# A nanobody against ribosomal protein L16

A helix-borne phenylalanine, near a strand of alternating greasy and charged residues, marks this site on 50S ribosomal protein L16 from Planctomycetota. The binder is a nanobody, and both chains are numbered sequentially, with no antibody scheme.

Target sequence (possibly a single domain): MSLALGNADLKQAGQSELARTLHFGLQSVDAGHVSATTIEACRIAANQYIRGTGAKLYIRIFPDKPVTARPLETRMGKGKGEPDHWVAVVKPGTVLFEIQGGTKDAAVDCFNRVSHKLPVKVRLVERRPGS

Starting nanobody: QVQLQESGGGLVQAGGSLRLSCAASGSSFIPYRMGWYRQAPGKEREQVAGILSDGRTNYADSVKGRFTISRDNDTVYLQMNSLKPEDTAVYYCAADSIPNNRDPDDFEYWGQGTQVTVSS

Modelled complex:
Amino acid sequence: MSLALGNADLKQAGQSELARTLHFGLQSVDAGHVSATTIEACRIAANQYIRGTGAKLYIRIFPDKPVTARPLETRMGKGKGEPDHWVAVVKPGTVLFEIQGGTKDAAVDCFNRVSHKLPVKVRLVERRPGS
Amino acid sequence: QVQLQESGGGLVQAGGSLRLSCAASGSSFIPYRMGWYRQAPGKEREQVAGILSDGRTNYADSVKGRFTISRDNDTVYLQMNSLKPEDTAVYYCAADSIPNNRDPDDFEYWGQGTQVTVSS
Repeated sequence: MSLALGNADLKQAGQSELARTLHFGLQSVDAGHVSATTIEACRIAANQYIRGTGAKLYIRIFPDKPVTARPLETRMGKGKGEPDHWVAVVKPGTVLFEIQGGTKDAAVDCFNRVSHKLPVKVRLVERRPGS
Repeated sequence: QVQLQESGGGLVQAGGSLRLSCAASGSSFIPYRMGWYRQAPGKEREQVAGILSDGRTNYADSVKGRFTISRDNDTVYLQMNSLKPEDTAVYYCAADSIPNNRDPDDFEYWGQGTQVTVSS
């Protein structure tokens, strides 16, 4: 749930340290749906890649839209079915993931790996302090 | 806004060498794939060489062994050796920041081109 970039924990660090902390994001080019299972797979892969680098991953999307399955309808008088899975709705410009800290090379490699798991085209962006 | 600026083109004798460079400028842009394309008069634009952020490269068959693509962060280079008159064309730099874009001709940004002329 945290939007930890620029959070209160950073106020103990001096402004010069904040200015040097690298922030990278993975931003959607397309509109689409990203399933909860895809988000989790991306989280696992990203964390495995940035483990030991001091970087922290932030997930900026949440799968709050339910999708009901259209199963083979063996249920006759069915009511509204239980959600089969949940998706996050993304639009062009939506930031899906961010990495704070670590090195540029590590963040780029991490996001290149993660991008191939996503159903929408994404671009790598670098955030600058004070933007 | 991202801008690509090519340099290093010009006139050279057959058998000679040129080195093209292309710098990408623009805040927040992290190029993932960069490449060189060329277009001779009356012909379609064709890929010459490409390079990914992890260093993987690809080349058109017509330039393998003679051209070498390389990059240094946001700058991409094309070393062109053993040039032939057939290499005469306008050379374009291309770049994007989209790792899961698989269309080789679908780049976010293109440069304006630099002329390479190889005289016999």

All structures and outcomes are computed rather than measured, with each swap's effect inferred from the score given to a predicted interface. Each trial modifies the baseline, the best design up to that point.

## p.Ser27Thr and p.Asn100Ser

Swapping in Thr27 and Ser100 is far inferior by the score. In the baseline, CDR1's Ser27 hydrogen-bonds to target Arg128, and CDR3's Asn100 to the target backbone at Ser115, Val120 and Val122. The variant cannot be placed reliably. Serine may be too short for that network, but either swap could be responsible.

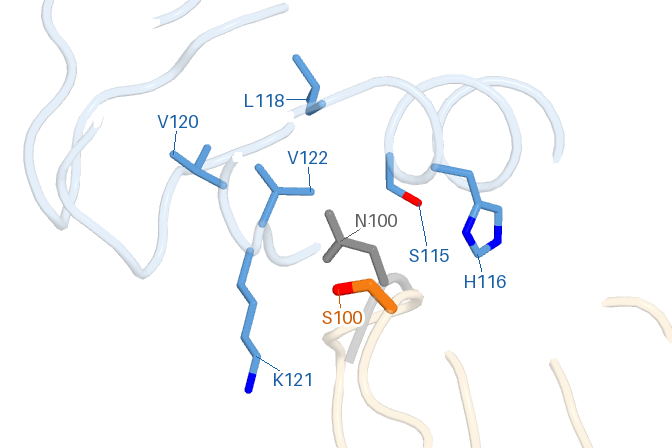
Binder p.Asn100Ser near target Ser115, Val120 and Val122, with the old side chain gray, the new one orange and target residues blue. Only one of the repeated predictions is pictured each time, with dashes for its possible hydrogen bonds; the text follows the consensus of the predictions, so the two can differ.

## p.Asn100Asp

On its own, p.Asn100Asp is far inferior to the baseline and leaves no trustworthy binding mode. Aspartate keeps asparagine's shape but cannot donate side-chain hydrogen bonds. Its negative charge probably sits badly among the target's backbone carbonyls.

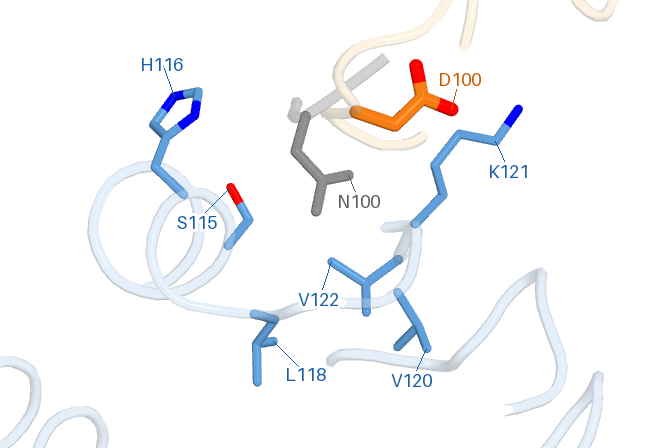
Binder p.Asn100Asp, overlaid on the earlier pose, near target Ser115, Val120 and Val122.

## p.Pro99Leu

By the score, p.Pro99Leu is superior and becomes the baseline. In CDR3, Pro99 rests against target Asn112, Ser115 and Leu124. Leucine keeps the last two, reaches Phe111 and forms a backbone hydrogen bond with Val122, plausibly using the NH that proline lacks.

Nearby, binder Tyr32 meets target Val108 and replaces binder Ser53 as Asn112's hydrogen-bond partner. Binder Ile98 loses contact with target Val122 and Arg123.

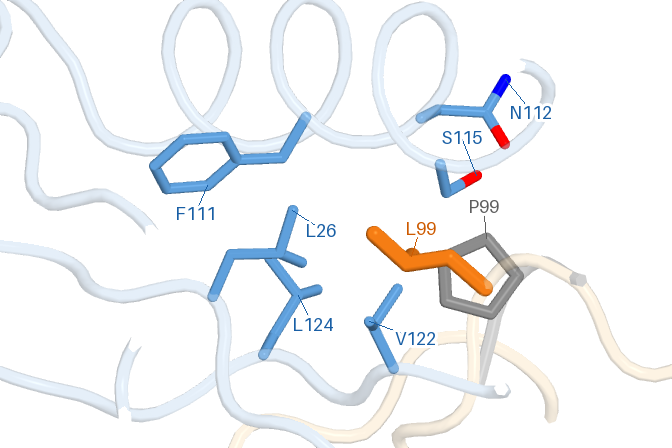
Binder p.Pro99Leu among target Phe111, Ser115, Val122 and Leu124.

## p.Ser97Gln and p.Asn101Ser

The CDR3 pair Gln97 and Ser101 scores as inferior. Ser97 pairs backbone to backbone with target Leu124, whereas glutamine bonds to that backbone through its side chain and leans on Arg123. Ser101 drops asparagine's contact with target Lys121. Binder Ser28 also loses its backbone bond to target Glu126, so weakened pairing along the strand may explain the decline.

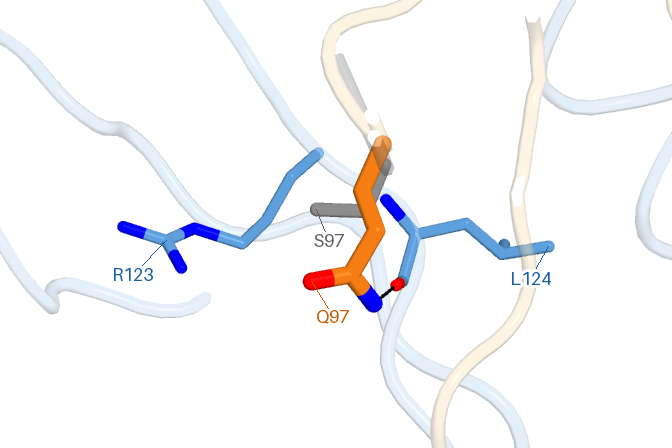
Binder p.Ser97Gln beside target Arg123 and Leu124.

## p.Leu99Met and p.Asn100Trp

With Met99 and Trp100, the design is far inferior. No dependable pose remains to show what replaces leucine's packing on target Phe111 or asparagine's hydrogen bonds. Tryptophan seems too bulky for asparagine's niche, though methionine may contribute.

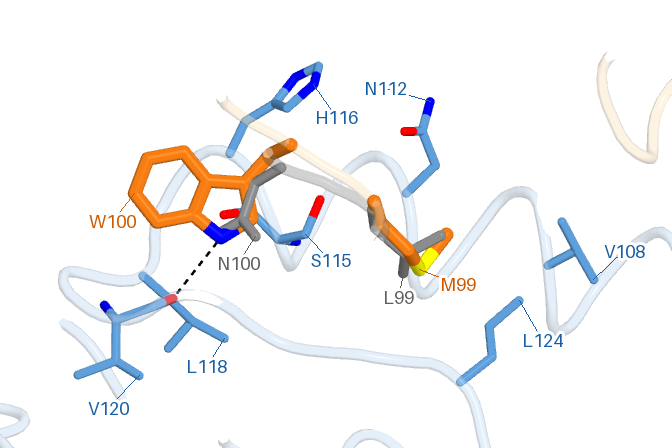
Binder p.Leu99Met and p.Asn100Trp near target Asn112, Ser115, Val120 and Leu124.

## p.Asn100Thr

The score rates p.Asn100Thr inferior. Threonine still touches target Ser115 but makes none of asparagine's backbone hydrogen bonds, and binder Asp106 loses its salt bridge to target Lys121. A small neutral residue can evidently fit here without doing the amide's job.

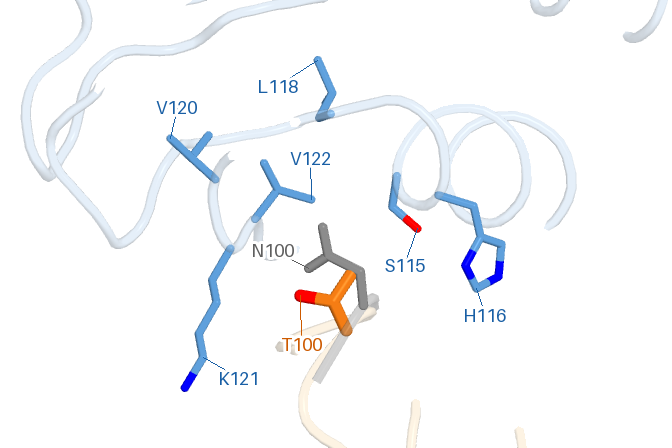
Binder p.Asn100Thr near target Ser115, Val120, Lys121 and Val122.

## p.Ile30Tyr and p.Ser97Leu

Together, Tyr30 and Leu97 are inferior to the baseline. In CDR1, Ile30 nestles against target Phe24, Leu124, Val125 and Glu126. Tyrosine keeps only Leu124, adding a backbone bond there, and reaches the helix at Lys104 and Val108. Leu97 trades serine's backbone pairing for contact with target Arg123, and binder Asp106 loses its salt bridge. The larger side chains appear to shift the loops, with neither singled out.

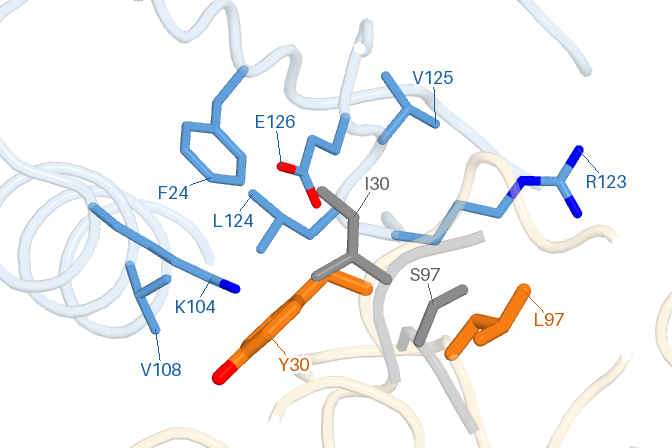
Binder p.Ile30Tyr and p.Ser97Leu near target Phe24, Val108, Arg123 and Leu124.

## p.Ser28Leu and p.Ile98Asp

Combining Leu28 with Asp98 gives a far inferior design whose placement is uncertain. In the baseline, Ser28 pairs with target Glu126 through the backbone, and Ile98 lies against target Val29 and Lys121. A charge beside valine could be costly, as could bulk at position 28.

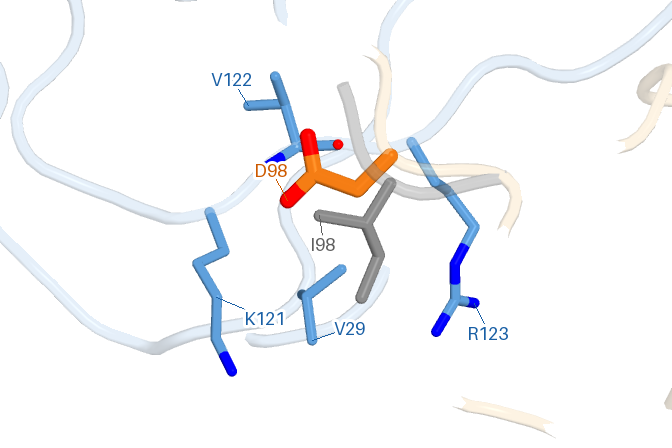
Binder p.Ile98Asp, overlaid on the earlier pose, near target Val29, Lys121 and Arg123.

## p.Ser28His and p.Leu99Tyr

His28 with Tyr99 comes out far inferior by the score, and the model finds no convincing pose. Tyrosine may overfill leucine's space between target Phe111 and Leu124, or histidine may disturb the backbone bond to Glu126.

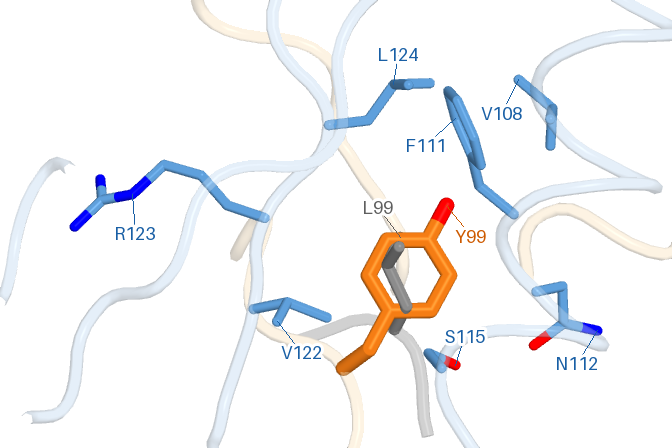
Binder p.Leu99Tyr near target Phe111, Ser115 and Leu124.

## p.Ser28Gly

The single swap p.Ser28Gly is superior and is carried forward. Glycine makes the same backbone bond to target Glu126 as serine, so contacts do not explain the gain. Its flexibility may help CDR1 settle against the strand.

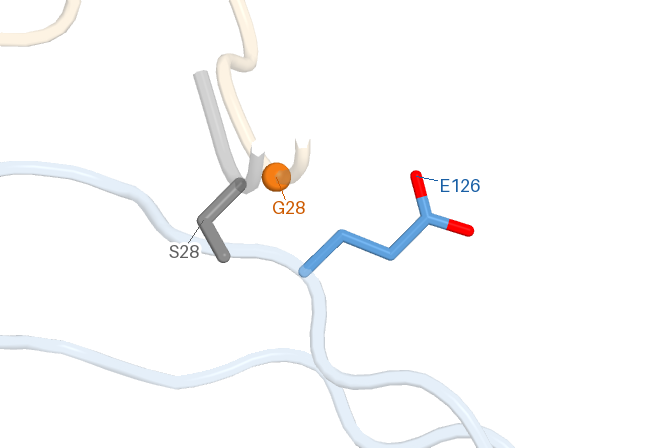
Binder p.Ser28Gly beside target Glu126.

## p.Asp96Thr and p.Asn101Ser

Thr96 and Ser101 together are superior by the score, and both join the baseline. CDR3 position 96 has no consistent target contact before or after, and either residue at 101 only grazes target Lys121. The contacts offer no explanation, and neither swap can be credited alone.

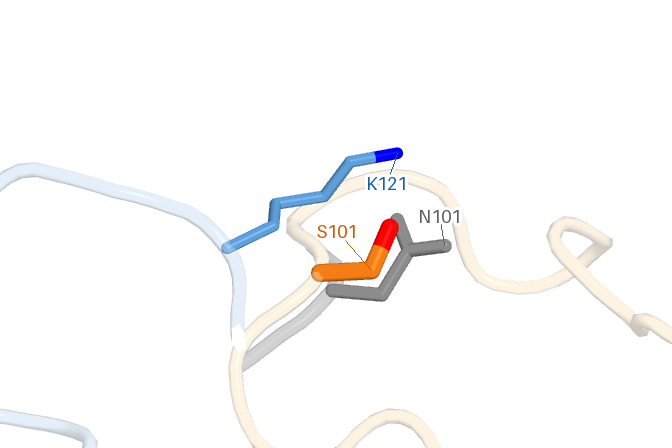
Binder p.Asn101Ser beside target Lys121.

## p.Phe29Tyr and p.Tyr32Phe

The CDR1 pair Tyr29 and Phe32 scores about level, so the baseline stays. Position 29 makes no lasting target contact in either form. Phe32 preserves the ring's packing on target Val108 and Asn112 but gives up the hydrogen bond to Asn112.

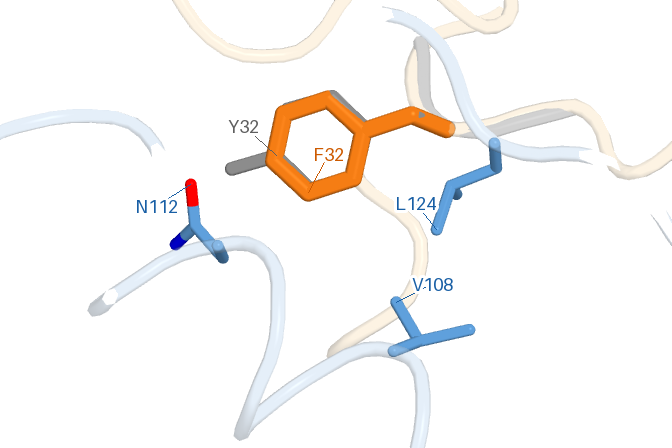
Binder p.Tyr32Phe near target Val108, Asn112 and Leu124.

## p.Tyr32Phe

Taken alone, p.Tyr32Phe leaves the score essentially unchanged and is not kept. The ring again covers target Val108 and Asn112, suggesting that the hydroxyl is dispensable. Binder Leu99 gains contact with target Val122, while framework Asp74 loses a salt bridge to target Lys104.

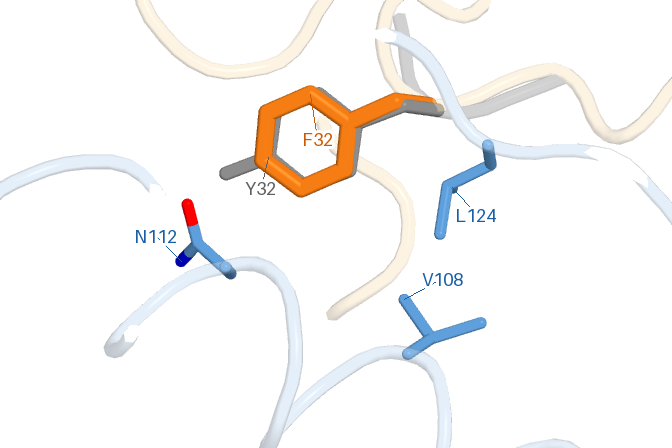
Binder p.Tyr32Phe beside target Val108 and Asn112.

## p.Tyr32Phe and p.Leu99Pro

Phe32 with Pro99 roughly ties the baseline, which stands. Proline gives up leucine's contacts with target Phe111 and Leu124 and its bond to Val122, but gains a backbone hydrogen bond to His116. Phe32 extends to target Leu124, and binder Ile98 regains Val122 and Arg123. These gains may compensate, so leucine's earlier advantage seems to depend on context.

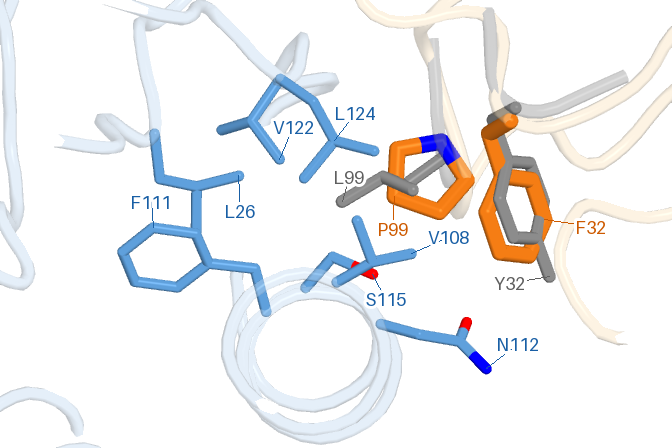
Binder p.Leu99Pro and p.Tyr32Phe near target Phe111, Asn112, Ser115 and Leu124.

## p.Ile30Leu and p.Asp106Thr

By the score, Leu30 with Thr106 is inferior. Leucine retains all of isoleucine's partners and adds target Lys104. In CDR3, threonine forfeits aspartate's salt bridge to target Lys121 and finds no replacement. The lost charge is the likelier cause, though it is not isolated.

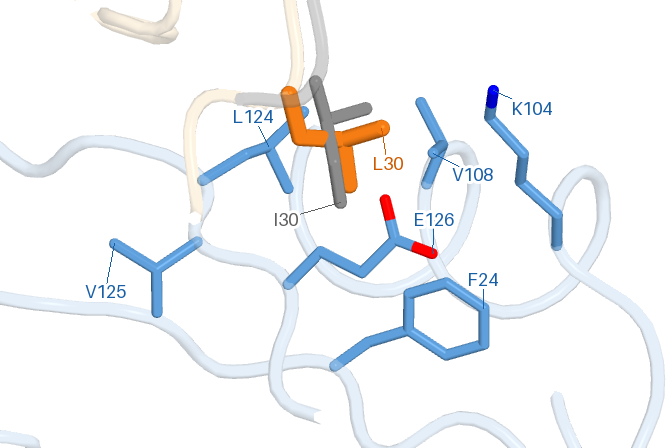
Binder p.Ile30Leu near target Phe24, Lys104, Leu124 and Val125.

## p.Leu99Arg

The swap p.Leu99Arg proves far inferior. Arginine keeps the backbone bond to target Val122 and hydrogen-bonds to Asn112, but no longer contacts Phe111. Binder Ser97 loses its packing and backbone pairing with target Leu124, and binder Tyr32 its bond to Asn112. A long, charged side chain probably suits this greasy recess poorly.

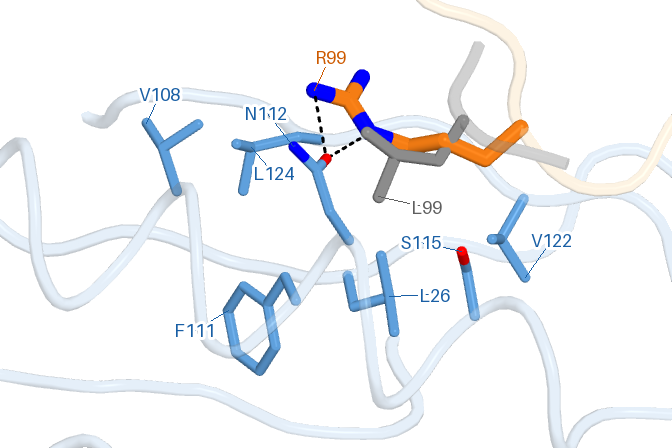
Binder p.Leu99Arg among target Phe111, Asn112, Val122 and Leu124.

## p.Ser97Asp and p.Asp106Gln

A design with Asp97 and Gln106 is inferior by the score. Asp97 gains a salt bridge to target Arg123 and keeps the backbone pairing with Leu124, but loses serine's packing and side-chain hydrogen bond there. Gln106 reduces the salt bridge with target Lys121 to a hydrogen bond. The new charge pair apparently cannot offset these losses.

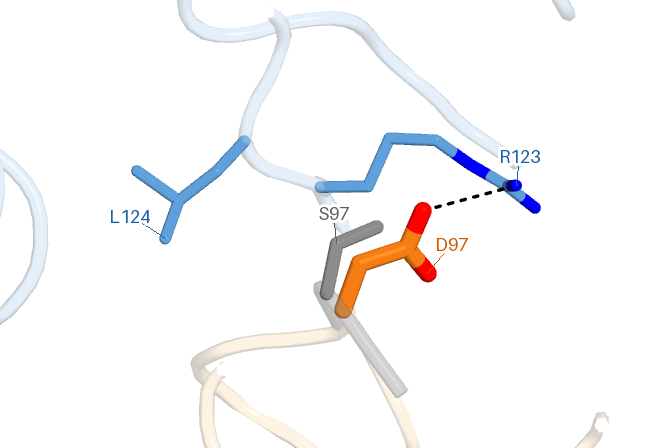
Binder p.Ser97Asp beside target Arg123 and Leu124.

## The resulting design

The best design carries p.Ser28Gly, p.Asp96Thr, p.Pro99Leu and p.Asn101Ser. It is far superior to the start by the score, and its interface is confidently predicted.

Final nanobody: QVQLQESGGGLVQAGGSLRLSCAASGSGFIPYRMGWYRQAPGKEREQVAGILSDGRTNYADSVKGRFTISRDNDTVYLQMNSLKPEDTAVYYCAATSILNSRDPDDFEYWGQGTQVTVSS

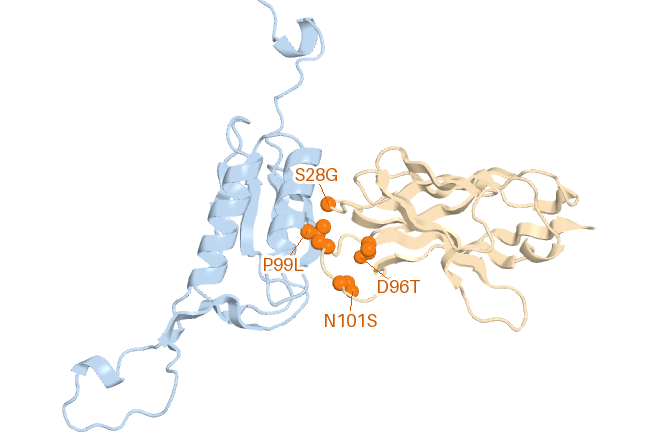
The final complex, with the target pale blue, the binder pale orange and side chains that differ from the start as orange spheres.

## What this target wants

The predictions favor backbone pairing along the target strand, with binder Gly28, Ser97 and Leu99 meeting Glu126, Leu124 and Val122. Small residues do best at 28 and 97, although larger ones appear only in paired swaps. Asn100 supplies a neutral amide to the backbone of target Ser115, Val120 and Val122, and no tested replacement matches it.

Moderately sized nonpolar side chains fill out the modelled interface: Ile30 against target Phe24, Ile98 against Val29, and Leu99 against Phe111 and Leu124, where proline can also serve. Either tyrosine or phenylalanine at 32 covers target Val108. Acidic binder residues Asp74, Asp106 and Glu108 meet target Lys104, Lys121 and Arg123, and every posed variant that loses the Asp106 bridge is inferior.

The predictions argue against replacing Asn100 or putting arginine at 99. More tentatively, they disfavor a charge at 98, large aromatics at 30 or 99, and neutralizing Asp106.